# Side-chain replacements in a minibinder against RNA 2',3'-cyclic phosphodiesterase

The target was RNA 2',3'-cyclic phosphodiesterase from a Gammaproteobacteria bacterium.

Target sequence: MAASRARSVRGGAERERRRRVFFALWPDEGTREALVRATQLAVERSAGRATPRANLHVTVAFLGAVSAAELARIRQISSPPAARFVLSIDTLGFRPRARLLWAAPGTVPPALLELESWLWSELAELGISRERRAYLPHVTLARRARHVSETLTLVRWPVAEFVLVESSPGARSSVYEILETWPLK

Starting binder sequence: MSEKLKELLKKLLEALDNSPMPEFVKDDFLDQNVDEIEDPDMTEEDVEELKRRLDKAVKENEQ

The two are predicted to dock like this:
């Protein structure tokens, strides 16, 4: 019967599994440490479920479940014309309907908006349509949170690349693996 | 936002909460769709699209 999912009835159930992927900005260790340090008190006060430090990121384009064929094409997109930039994370906020505590740049670098726009145009060439109405870059700090008011110590995040990330289910959170990296100019 | 739209969104969020998905998957759904969920210019069509995404997520997690 639905004999434990851990074993998979398909032993090698490789032909059917779609992979969940998204494009993101991923912090280096120094930036990650600075993010944790700057936000730790707010996260504790929010009483929410904290994003694991290893999972802190800014999503650029969420694709969801894609086929192996789609993924192969996605991994072959060219390098963007977008320039490097510094993402200045200086704003703490709360999304009341989604109950998310987040950190974000108060001013979004034009290069990030250019990257996001370019990326969706490339994905459109592959038949993958944008499903978002607006792009509001942020780092999700905690879920099932409540609002806290804090002044956020500035975190300077130098961005020289973006990544394609696969999301897999873990025991208590998603596990992320970087599949591909593209340099910015 | 109209009262009708508020009710539609409330029902969507209740459906998410009541779905059989693991809690972190529900949380991921909220995060993945936060821009739409929090859009002050949200329309009824936006709620219907979010409902379709929720139905798809539930179906994918029934495996």

All structures were predicted, and binding outcomes were computed from their interfaces rather than measured.

## 1. I37A

Replacing I37 with alanine in binder helix 2 lowered computed binding. The isoleucine had rested against target R97 and hydrogen-bonded to it through the backbone, whereas the mutant could not be placed reliably. Alanine probably offered too little surface to support the long arginine side chain. The starting design remained the parent sequence.

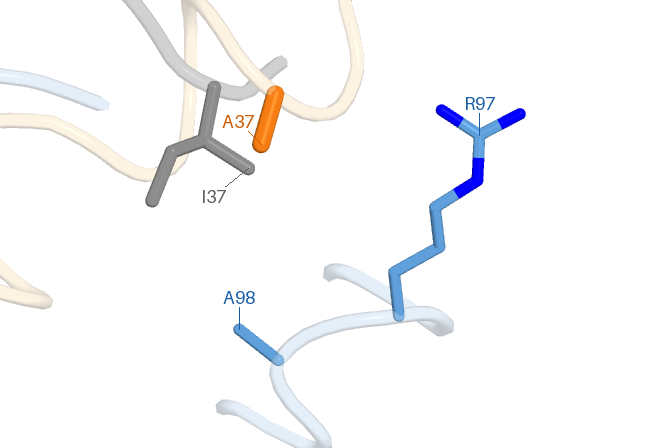
I37A beside target R97 and A98, with the old side chain in gray, the new one in orange and target residues in blue. The close-ups each come from a single predicted structure, whose polar contacts are dashed; a bond that most other predictions lack is treated as absent in the text.

## 2. F24Y+D31E+K56E

Computed binding went up with F24Y+D31E+K56E, which became the parent sequence. In helix 2, Y24 kept the ring's contact with target R172 and S173 and traded packing against P169 for a hydrogen bond to the G170 backbone. Binder E31 retained target L100, T140 and the R143 salt bridge, but lost the hydrogen bond to H138. Position 56 in helix 3 had no stable partner either way. The tyrosine hydroxyl was a plausible contributor, although it was not tested alone.

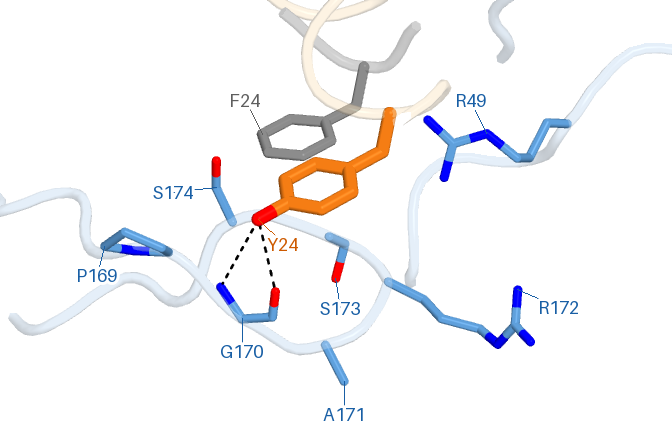
F24Y beside target R49 and residues P169 to S174.

## 3. E36I

The single replacement E36I in helix 2 raised computed binding and was carried forward. The glutamate had sat near target E131, another negative charge, while isoleucine lay against target R133. Relief of repulsion and added nonpolar contact probably both helped.

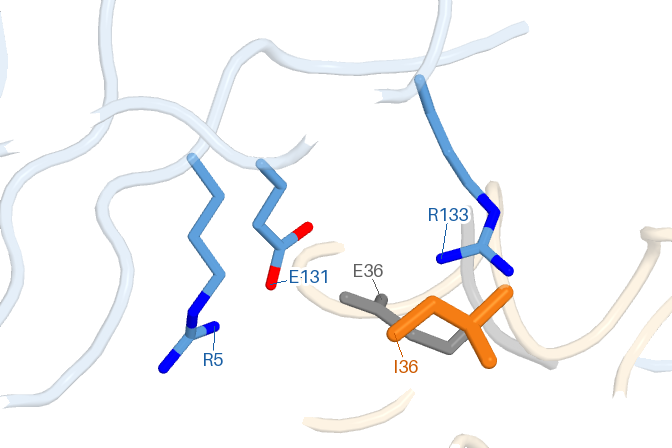
E36I with target R5, E131 and R133.

## 4. D27V+Q32G+E56D

With D27V+Q32G+E56D, computed binding fell sharply, and the mutant was discarded. Binder D27 had lain against target R143 and formed a salt bridge with R144, while binder Q32 had hydrogen-bonded to target R20 and touched F62. No dependable pose emerged. Removing these polar helix 2 side chains was a likelier cause than shortening the unengaged E56.

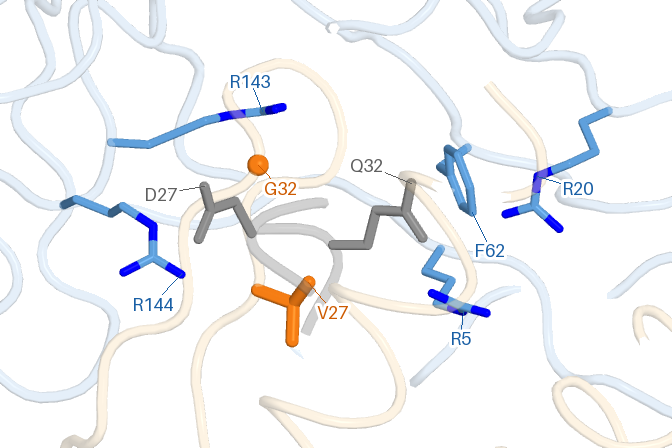
D27V+Q32G overlaid on the parent pose, with target R20, F62, R143 and R144.

## 5. N33M

N33M sent computed binding down and was not kept. Neither asparagine nor methionine made a lasting contact with the target from this helix 2 position, so the contacts did not explain the loss.

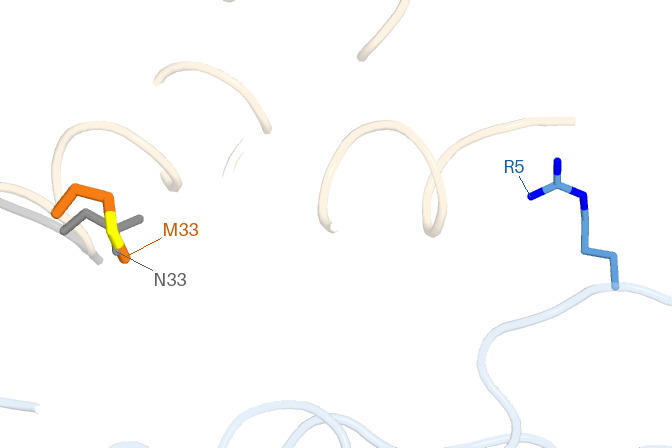
N33M with target R5.

## 6. I37F

Computed binding held about level with I37F, leaving the parent sequence in place. Phenylalanine preserved the backbone hydrogen bond to target R97 but no longer packed against it, while binder V34 gained contact with target W102. These changes may have offset each other.

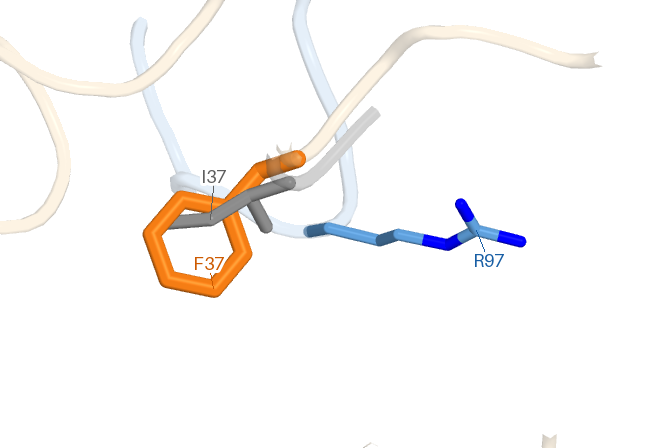
I37F next to target R97.

## 7. V34A

V34A made little difference to computed binding, and valine was retained. From helix 2 it had touched target R95, A98 and L100, of which alanine reached only R95. A new salt bridge from binder D35 to target R95 may have compensated, or the lost packing may have mattered little.

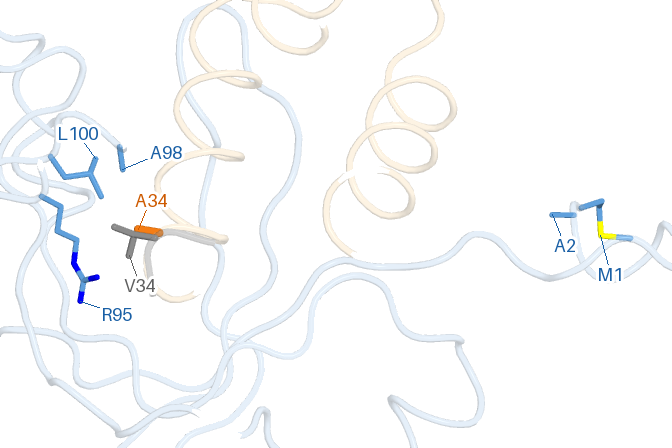
V34A facing target R95, A98 and L100.

## 8. M1E+D27E+E60T

The mutant M1E+D27E+E60T roughly matched the parent sequence in computed binding and was not adopted. At the binder's N terminus, E1 exchanged packing against target R97 for a salt bridge. The longer E27 paired with target R49 as well as R144, but T60 in helix 3 gave up the salt bridge to target R20. The electrostatic gains and losses possibly cancelled.

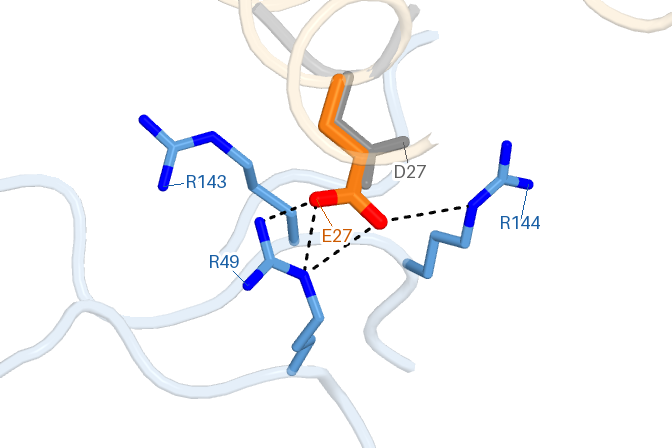
D27E among target R49, R143 and R144.

## 9. V34S+M42E+D46L

Computed binding dropped with V34S+M42E+D46L, so the parent sequence stood. S34 hydrogen-bonded to target R95 in place of valine's nonpolar contacts, and binder loop residue 42 lost a faint contact with target R97. In helix 3, leucine could not maintain the salt bridge from D46 to target R133, and binder I36 also lost that arginine. New contacts from binder D35 and E38 to target R95 and P96, respectively, apparently did not compensate. A looser hold on R133 was one possible cause.

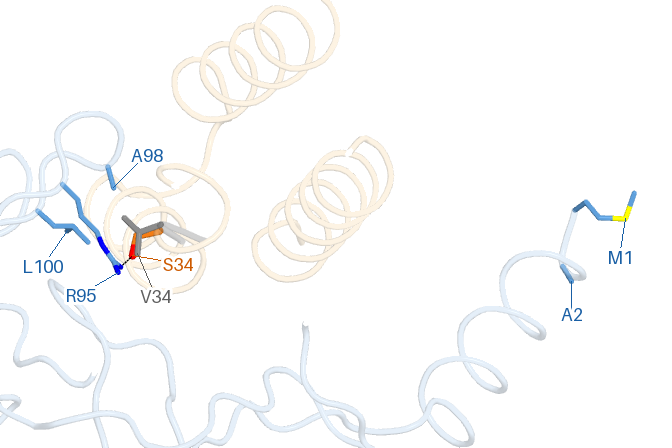
V34S near target R95, A98 and L100.

## 10. L9I+D35G+E38D

L9I+D35G+E38D increased computed binding and became the parent sequence. In helix 2, G35 formed a backbone hydrogen bond to target R133, which aspartate had only grazed. The shorter D38 preserved packing against target R95 and R97 and hydrogen bonds to the R97 and A98 backbone. In helix 1, I9 largely withdrew from target R97 as binder L13 met it. Binder V34 and I37 also gained target W102 and A98, respectively. Smaller side chains may have let helix 2 seat more closely, but no single replacement could be credited.

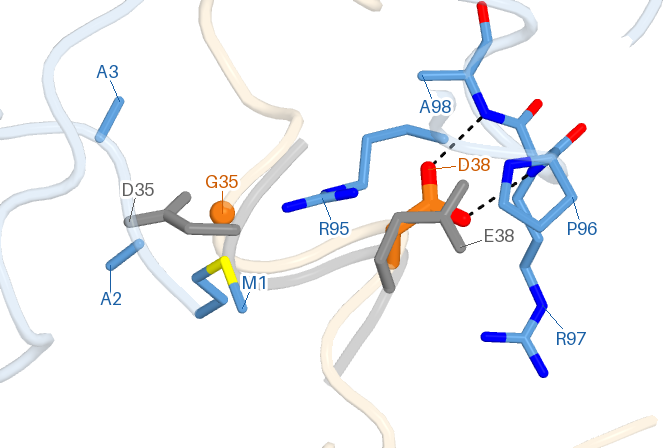
E38D+D35G with target residues R95 to A98.

## 11. D28N+Q32E+K59E

A decline in computed binding followed D28N+Q32E+K59E, which was set aside. In helix 2, neutral N28 kept the hydrogen bond to target S174 but lost the R143 salt bridge. E32 turned a hydrogen bond with target R20 into a salt bridge, binder position 59 stayed unengaged, and binder V34 lost target W102. The missing charge at position 28 was a plausible cause, though it was not isolated.

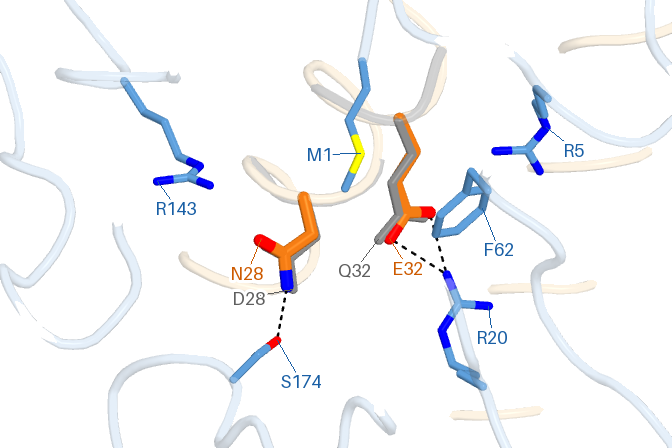
Q32E+D28N with target R20, F62, R143 and S174.

## 12. E49H

E49H in helix 3 left computed binding essentially unchanged and was not retained. The hydrogen bond to target S8 disappeared, suggesting that it was dispensable. Elsewhere, binder D38 gained target P96, while binder L13 and I37 lost packing against target R97 and A98, respectively.

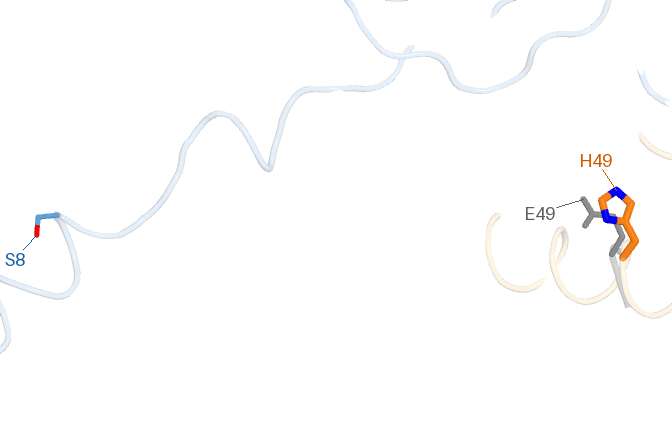
E49H beside target S8.

## 13. Q32E+V34G+N61S

Computed binding barely moved with Q32E+V34G+N61S, and the parent sequence was kept. E32 again paired with target R20, G34 only brushed target R95 and A98, and binder position 61 had no steady partner. Binder G35 also lost its hydrogen bond to target R133. The salt bridge may have balanced these losses, although V34A had already suggested that valine's bulk was not essential.

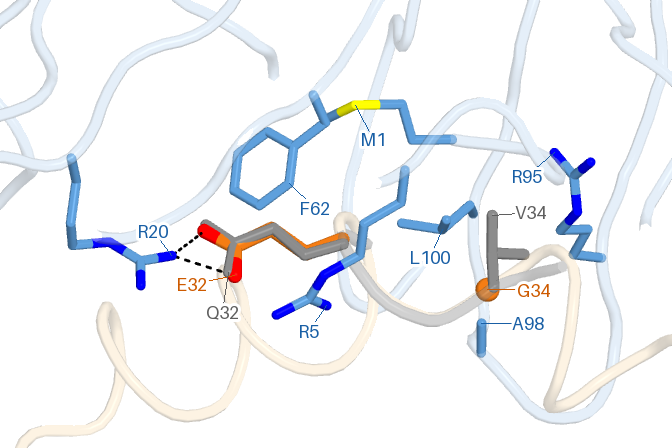
V34G+Q32E with target R20, F62, R95, A98 and L100.

## 14. E23W+Y24T+E31Q

E23W+Y24T+E31Q drove computed binding far down and was rejected. The model found no reliable placement for this mutant. The replacements removed the helix 2 charges that had paired E23 with target R144 and E31 with target R143, along with the ring lying against target G170, R172 and S173. Any of these losses could have contributed.

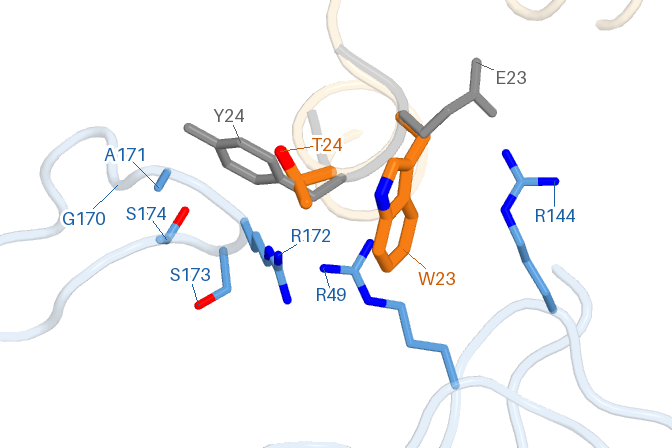
Y24T+E23W superimposed on the parent pose, with target R144 and residues G170 to S174.

## 15. V34Q+D39M+R53F

A large fall in computed binding came with V34Q+D39M+R53F, which was not carried forward. Its pose was uncertain. In the parent sequence, loop residue D39 had formed a salt bridge with target R133, and R53 in helix 3 had formed one with target E131, despite lying near the like-charged target R5. Nonpolar replacements could supply neither bridge, and the longer, polar Q34 may have fitted poorly against target L100 and W102.

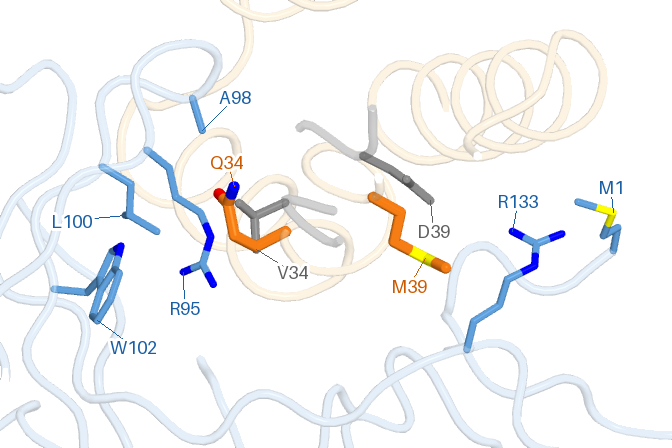
V34Q+D39M with target R95, L100, W102 and R133.

## 16. I9T+E23L+Y24F

Computed binding went down with I9T+E23L+Y24F, and the parent sequence stayed. L23 touched target R144 without the salt bridge, F24 lacked the hydroxyl to bond with target G170, and binder position 9 still only skimmed target R97. Binder V34 and G35 also lost target W102 and R133, respectively. The result was consistent with a benefit from tyrosine, but did not separate it from the charge at position 23.

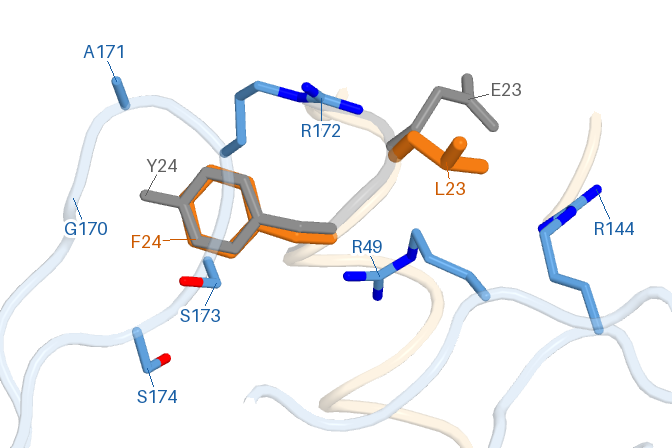
Y24F+E23L beside target R144, G170, R172 and S173.

## Final design and predicted preferences

The best design was mutant 10, carrying L9I+F24Y+D31E+D35G+E36I+E38D+K56E relative to the start. Its computed binding was far higher than that of the starting binder, and its interface was predicted with confidence.

Final binder sequence: MSEKLKELIKKLLEALDNSPMPEYVKDDFLEQNVGIIDDPDMTEEDVEELKRRLDEAVKENEQ

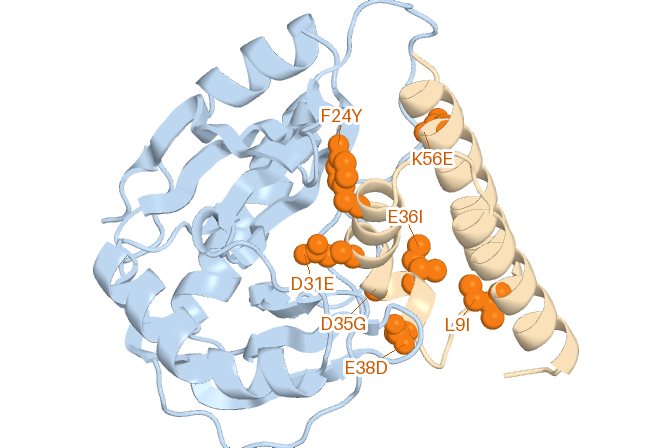
The final complex, with the target in pale blue, the binder in pale orange and side chains that differ from the start as orange spheres.

The predictions favored an acidic helix 2 against this arginine-rich site, with binder carboxylates at 23 and 27 for target R144 and at 28 and 31 for target R143. They also favored tyrosine at binder position 24 for the target's G170 loop, a polar residue at 32 for target R20, and G35 with D38 in the company of I9. Beyond that helix, binder D39 and D46 paired with target R133, and binder R53 with target E131. Most of these preferences were inferred from combined replacements.

Single replacements supported isoleucine over glutamate at binder position 36, near target E131, and a large hydrophobic side chain at 37, beside target R97. Binder position 34 tolerated valine or alanine. The predictions argued against alanine at 37, methionine at 33, and combinations that removed salt bridges to target R133, R143 or R144.